# Reshaping a minibinder for an ECF sigma factor

The target is an RNA polymerase sigma-70 factor of the ECF subfamily, from Nonomuraea.

Target sequence: MPEDDERYAALYHRHYSTVLRYAARRVGRDAAPDVAARTFTDAFRRLGQVPGERRAERVWLLGIARGQVSNEWRGLRRRQALADRLAVWRAPPADQGLDGEIVTRLAFHEALARLAGKDREALRLFYWEGLSVEEAATVAGCRAGTMATRLSRARARLREHLRTLGFQEGS

Starting binder: MKRKMTDKDYRAEQKRLYDEYMAEYNAVLKTTDPNSPEGRRALRKIERKYEFKFEMLMIKHILSGGDADDR

Predicted complex (target, then binder):
């Protein structure tokens, strides 16, 4: 009991911000604290399953968070028919965001919103969460080969969408 | 132009940007009270600057078509 409380407190302090950011990117800032709280509540119930390595701890917690995000999405869809929206986007600083780059980022966010949910999640796990393909597969609950395919497909679809809007690499 | 950015290339460049970010962040800490209004503004500006650069790097990687490590 006291040992479990100390282990839980340490786990919470190490990873709360990671879980909160993960949730915010998927359900928005208003719902993210509730998702994070449910994630750590579930983690406490499973404290005996916490991996021994710090990076493995993070992957394990994000796996739990994925389930809580899914639960939150189901609730949001019932109440507000809320379309799955991308992570918070904001305008670049005035001294950085030229017209071309602003247009590119807007088109990218639009393209991201059109992806199938699993493909969009693959991109988020790789690019925003900084996970390897294998780690992303673990969080998503799929095989590494499946994750690799989702990533490849998602990238190809983003390239195609951006190309139809006139964005090209090196052309 | 067949110069593509692999996943490994992306991670290396991401680390380079992170090191730049940390250098600017630490420079502010050396010259400004981070709890002052001026310090908080300076840190937020650096955060926004590098958030933009990280996103543009991701887009560049995706547009390059360099999926060699993923195939």
């Amino acid at each position: 009991m006291p040992e479990d409380d100390e282990r839980y407190a340490a786990l919470y302090h190490r990873h709360y911000s990671t879980v909160l950011r993960y949730a915010a990117r998927r359900v928005g800032r208003d719902a993210a604290p509730d998702v994070a709280a449910r994630t750590f509540t579930d983690a406490f119930r499973r404290l005996g399953q916490v991996p021994g390595e710090r990076r493995a701890e993070r992957v394990w917690l994000l796996g739990i968070a994925r389930g809580q995000v899914s639960n939150e999405w189901r609730g949001l869809r019932r109440r507000q028919a809320l379309a799955d929206r991308l992570a918070v986007w904001r305008a670049p600083p005035a001294d950085q965001g030229l017209d071309g780059e602003i247009v590119t980022r807007l088109a990218f966010h639009e393209a991201l919103a059109r992806l199938a949910g699993k493909d969009r999640e693959a991109l988020r796990l790789f690019y925003w969460e900084g996970l390897s393909v294998e780690e992303a597969a673990t969080v998503a609950g799929c095989r590494a080969g499946t994750m690799a395919t989702r990533l490849s497909r998602a990238r190809a679809r983003l390239r195609e969408h951006l190309r139809t809007l006139g964005f090209q690499e090196g052309s | 132009m067949k110069r593509k950015m692999t996943d490994k290339d992306y991670r290396a460049e991401q680390k380079r940007l992170y090191d730049e970010y940390m250098a600017e962040y630490n420079a502010v800490l050396k010259t400004t009270d981070p709890n002052s209004p001026e310090g908080r503004r300076a840190l937020r500006k650096i955060e926004r600057k590098y958030e933009f650069k990280f996103e543009m790097l991701m887009i560049k990687h995706i547009l390059s078509g360099g999926d060699a490590d993923d195939r």

All structures and binding effects here are computed predictions, not measurements.

## Along the binder's second helix

Step 1 introduces R48W+E55L+M58R+L63R, and predicted affinity decreases sharply. The variant has no reliable pose, so only the old contacts offer clues. The binder gives up Glu55's salt bridge to target Arg105, and puts charges where Met58 met the target's Phe108, Tyr127 and Trp128 and where Leu63 met its Leu162. Arginine probably suits these greasy surfaces poorly. The starting binder remains the parent sequence, the one each step builds on.

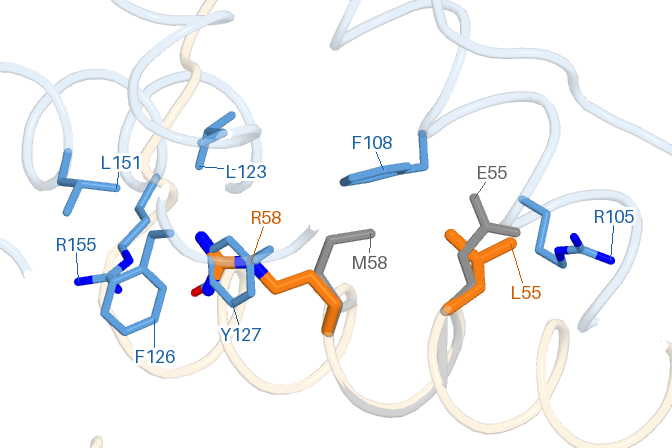
E55L and M58R laid onto the earlier pose near target Arg105, Phe108 and Tyr127, with old side chains gray, new ones orange and target residues blue. Dashes in these pictures mark polar contacts in a single prediction; a bond that most other predictions lack is treated as absent in the text.

With E51R+S64R in step 2, predicted affinity is about the same. Binder position 51 loses its salt bridge to target Arg90, while the new Arg64 forms one with target Glu169. The two may offset each other, and neither mutation is kept.

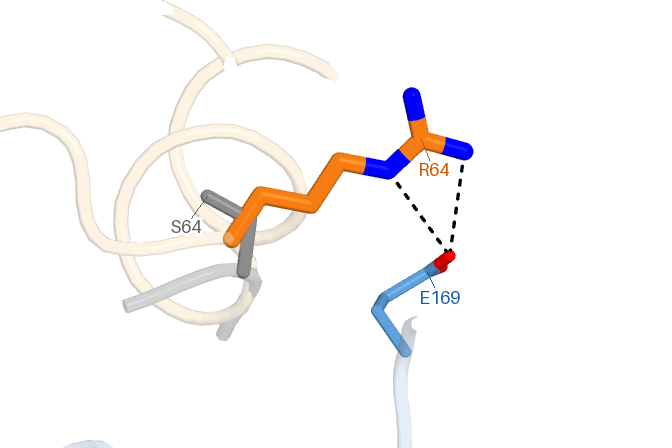
S64R beside target Glu169.

Step 3, R48K+K49L+S64I+D67E, ranks about level with the parent sequence, which stays in place. Binder Lys48 and Leu49 only graze target Gln96, and Ile64 rests against target Glu169. Glu67 drops the salt bridges that Asp67 made to the target's Arg155 and Arg159, so these seem either dispensable or compensated.

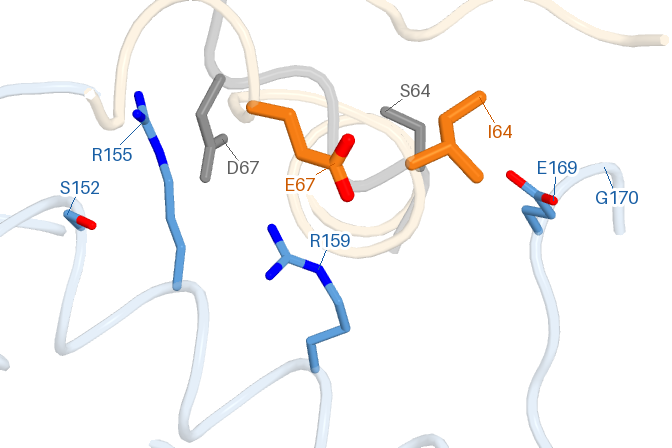
D67E and S64I with target Arg155, Arg159 and Glu169.

In step 4, M1N+F52K+H61M+L63H is predicted to bind worse. Binder Lys52 gains a salt bridge to target Glu101, but Met61 lacks histidine's hydrogen bond to target Tyr127, and position 63 leaves the target's Leu162 for its Phe167 and Glu169. The pose also moves, so the cost cannot be assigned to one mutation.

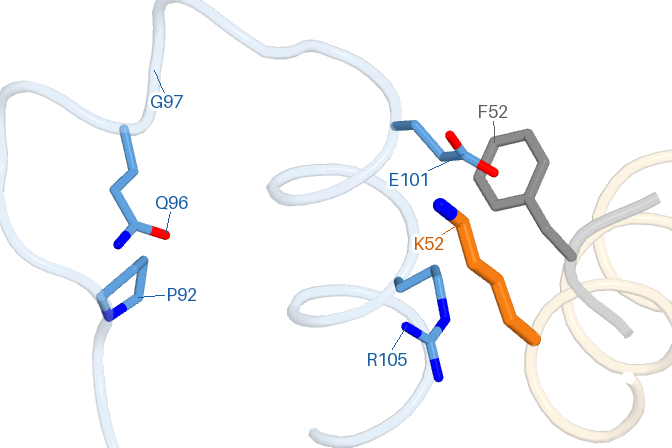
F52K near target Gln96, Glu101 and Arg105.

Step 5 tries I59E+L63V, and predicted affinity is lower. Binder Ile59 lay against the target's Thr104, Arg105 and Phe108; in a shifted pose, Glu59 meets Phe108 and Phe167. The shorter Val63 touches target Glu169 in place of Leu162. A carboxylate among aromatic rings is a plausible penalty, since it sheds water without gaining a charged partner.

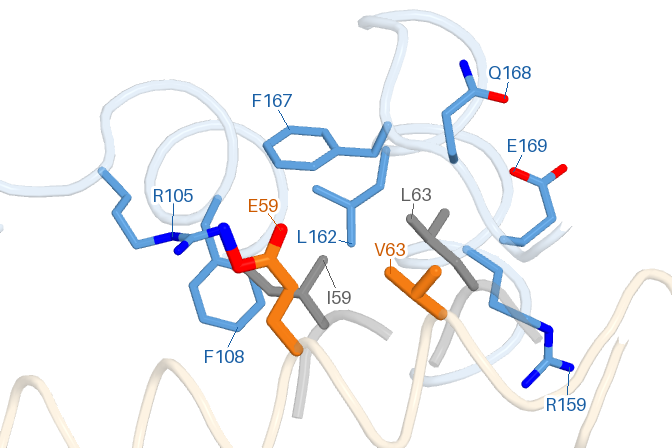
I59E and L63V among target Phe108, Leu162, Phe167 and Glu169.

D7L+E55R+I59L+D70Y, in step 6, ranks lower. The binder's Leu7 cannot keep aspartate's salt bridge to target Arg155, and Arg55 brings a positive charge close to target Arg105. Binder Tyr70 finds a broad new patch that includes the target's Phe126 and Tyr127, but that apparently fails to make up for the disruption elsewhere.

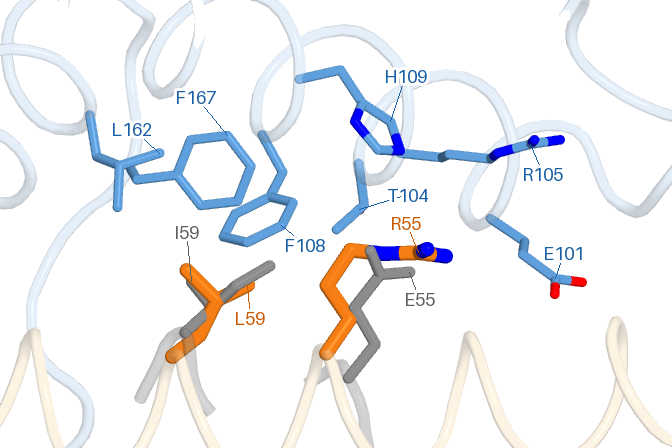
E55R and I59L with target Arg105, Phe108 and Leu162.

Step 7 reverses two charges with E51K+E55K, and predicted affinity decreases. The salt bridges to the target's Arg90 and Arg105 disappear, and binder Lys55 now sits near the like-charged Arg105. The binder's Phe52 and Met56 also slip off that arginine, consistent with repulsion displacing the helix.

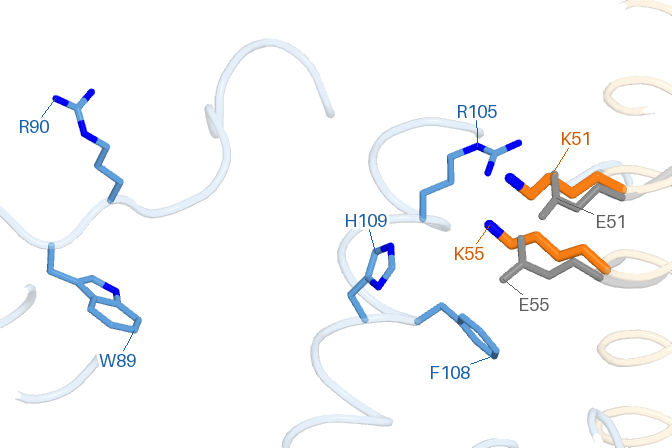
E55K and E51K near target Arg90 and Arg105.

For E55S+M58Y+I59F+L63H in step 8, predicted affinity is much lower. No dependable pose emerges. The original side chains form a stripe along the binder's helix, facing the target's Arg105, Phe108 and Leu162. Losing a salt bridge while adding rigid rings may spoil that fit.

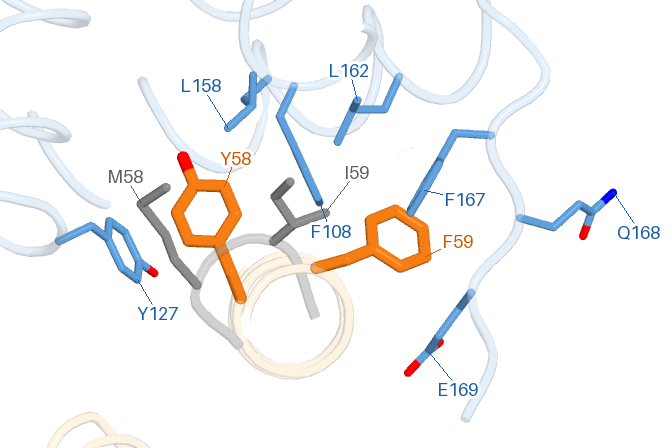
M58Y and I59F with target Phe108, Tyr127 and Phe167.

## Around the target's Phe126 and Tyr127

Step 9 makes H61Y+I62R, which is predicted to bind far worse and cannot be placed with confidence. In the parent sequence, His61 hydrogen-bonds to target Tyr127, and Ile62 nestles among the target's Phe108, Tyr127, Arg155 and Leu158. An arginine there would probably face both a nonpolar pocket and a like charge.

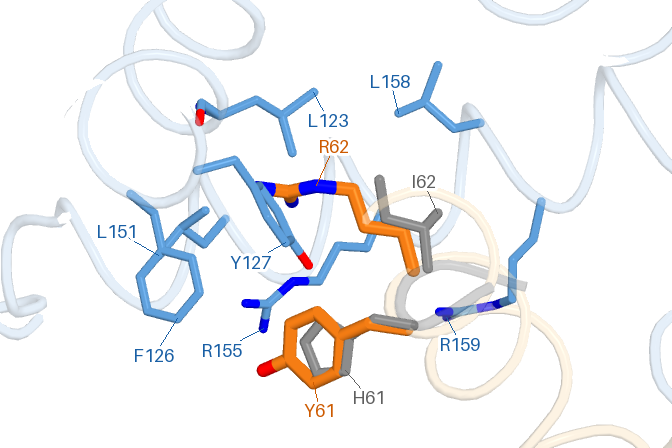
I62R and H61Y laid onto the earlier pose near target Tyr127, Arg155 and Leu158.

Step 10 is I62Y alone, and predicted affinity decreases steeply. Again the pose is uncertain, but here a single mutation is responsible. The pocket around binder position 62 seems to need a compact aliphatic side chain, with little room for a large ring bearing a hydroxyl.

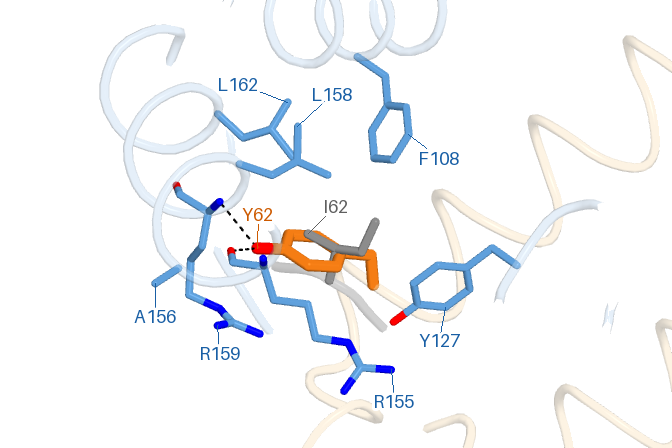
I62Y among target Phe108, Tyr127, Arg155 and Leu158.

In step 11, Y10L+M58W+H61Y+I62L ranks lower. Binder Leu62 retains the target's Arg155 and Leu158 but loses its Phe108 and Tyr127, against which the bulky Trp58 now lies. Tyr61 lacks the old hydrogen bond to target Tyr127, and Leu10 loses touch with target Phe126. Crowding by tryptophan could explain the accompanying shift in pose.

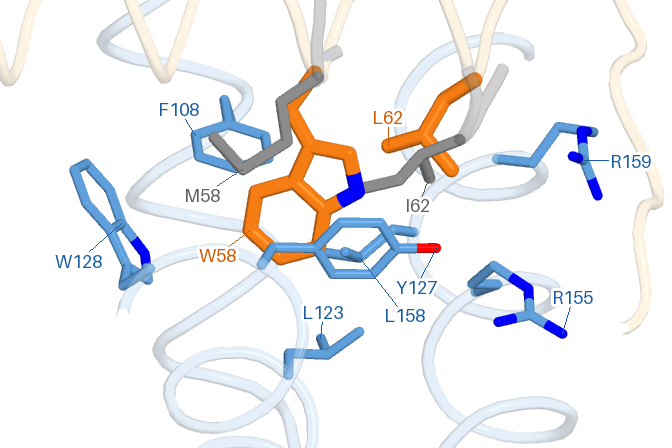
I62L and M58W with target Phe108, Leu123, Tyr127 and Leu158.

Step 12 puts Y10H in the binder's first helix, leaving predicted affinity essentially unchanged. The smaller ring keeps target Tyr127 but loses Phe126. Elsewhere, new contacts with the target's Ser17 and Thr18 may balance packing lost at its Glu101 and Arg105. The parent sequence keeps Tyr10.

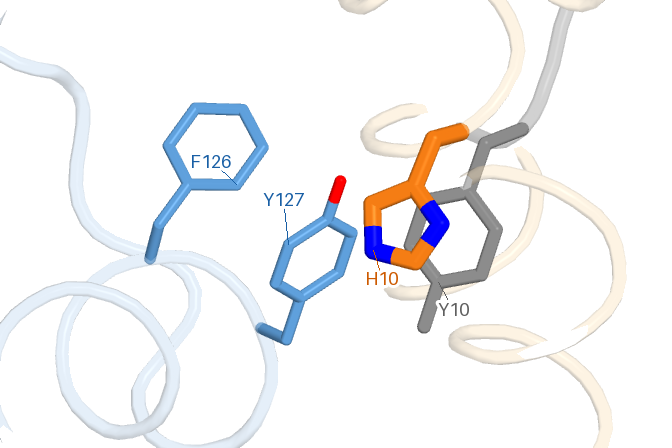
Y10H beside target Phe126 and Tyr127.

## From the target's Arg105 to its Phe167 loop

Step 13 brings K2M+E55M, and predicted affinity increases. Binder position 2 has no lasting target contact before or after. Met55 trades glutamate's salt bridge to target Arg105 and hydrogen bond to His109 for packing across the target's Thr104, Arg105 and Phe108. The pose adjusts, bringing binder Phe52 against target Thr104.

Met55 is the likelier contributor, though it is not tested alone. A flexible, neutral chain can plausibly cover this patch without the repulsion that lysine or arginine brings; leucine and serine appeared only alongside other substantial changes. Both mutations enter the parent sequence.

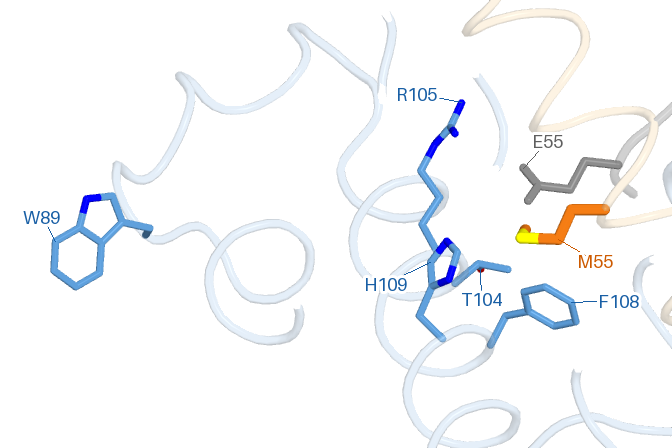
E55M with target Thr104, Arg105 and Phe108.

With L63T in step 14, the binder is predicted to bind worse. In the updated parent sequence, Leu63 spans the target's Phe167, Gln168 and Glu169, whereas threonine reaches only Glu169. Binder Ile62 also loses target Leu162. A short polar side chain probably covers too little of this loop, and leucine stays.

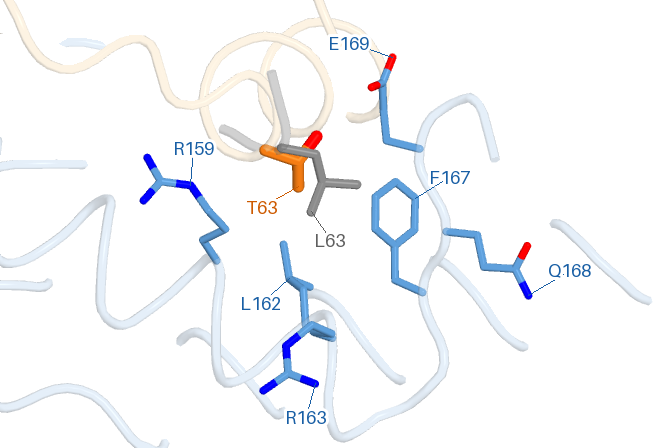
L63T near target Leu162, Phe167, Gln168 and Glu169.

## The target's N-terminal region and the loops at Pro93 and Gly130

Step 15 places Y21E in the first helix, and predicted affinity is higher. Binder Tyr21 only brushed target Arg21; glutamate lies against it and forms salt bridges with both it and target Arg25. This charge match appears to draw the helix over, as binder Tyr18 and Met22 engage the target's Thr18 and Ser17, respectively. Binder Asp7 loses its salt bridge to target Arg155 in the move. Y21E is carried forward.

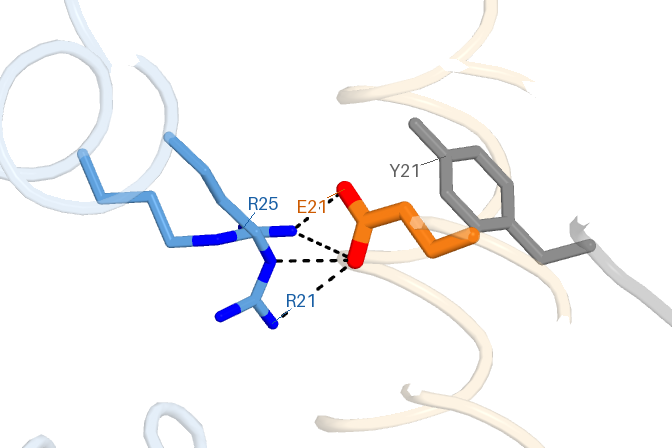
Y21E facing target Arg21 and Arg25.

R40K, in step 16, makes little difference to predicted affinity. On the binder's second helix, lysine preserves arginine's salt bridge to target Asp30 and its packing against target Arg29, although binder Arg44 loses its own bridge to Asp30. Either positive side chain seems adequate, and the parent sequence retains Arg40.

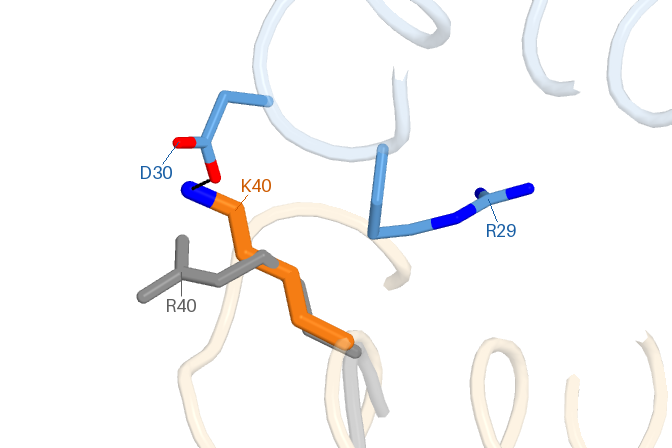
R40K beside target Arg29 and Asp30.

Step 17 combines Y10F+R11F+Q14H+R48Y, and the variant ranks higher. Binder Phe10 and Phe11 give up hydrogen bonds to the target backbone but together cover its Phe126, Tyr127, Gly130 and Leu131. His14 keeps glutamine's hydrogen bond to the backbone of target Tyr127 and adds others at Trp128 and Gly130.

On the second helix, binder Arg48 offered just a backbone hydrogen bond to target Arg105. Tyr48 keeps it, lies along the target's Pro92, Pro93 and Gln96, and hydrogen-bonds to its Asp99 and Arg105. Aromatic rings often sit well on prolines, but either region could supply the gain. All four mutations are kept.

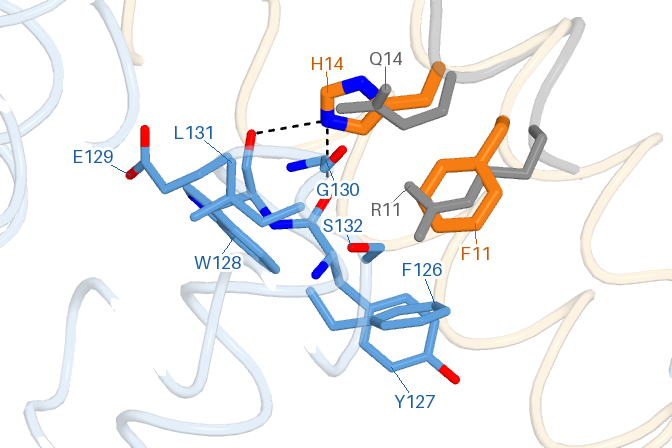
Q14H and R11F along target Phe126, Tyr127, Trp128, Gly130 and Leu131.

## The whole interface

The best design carries K2M+Y10F+R11F+Q14H+Y21E+R48Y+E55M. Its interface is modelled with confidence, and its predicted affinity is far higher than the starting binder's.

Final binder: MMRKMTDKDFFAEHKRLYDEEMAEYNAVLKTTDPNSPEGRRALRKIEYKYEFKFMMLMIKHILSGGDADDR

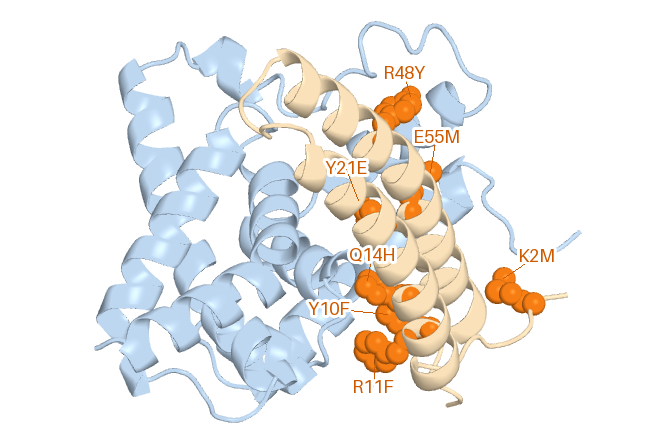
The final complex, with the target pale blue, the binder pale orange and side chains that differ from the start as orange spheres.

On the binder's second helix, the predictions favor a nonpolar stripe of Phe52, Met55, Met58, Ile59, Ile62 and Leu63, running from the target's Thr104 past Phe108 to Phe167. Single mutations support isoleucine over tyrosine at 62 and leucine over threonine at 63. Beside the stripe, binder His61 hydrogen-bonds to target Tyr127, Tyr48 covers the target's proline loop, and either arginine or lysine at 40 pairs with target Asp30.

On the first helix, they favor an acidic residue at 21 opposite target Arg21. As part of a group, they also favor aromatic rings at 10 and 11 and a hydrogen-bonding histidine at 14, facing the target's stretch from Phe126 to Leu131.

They argue against positive charge at binder position 55 and bulky or charged residues at 62. Charges at 58, 59 and 63 also look best avoided, though that evidence comes only from combined mutations.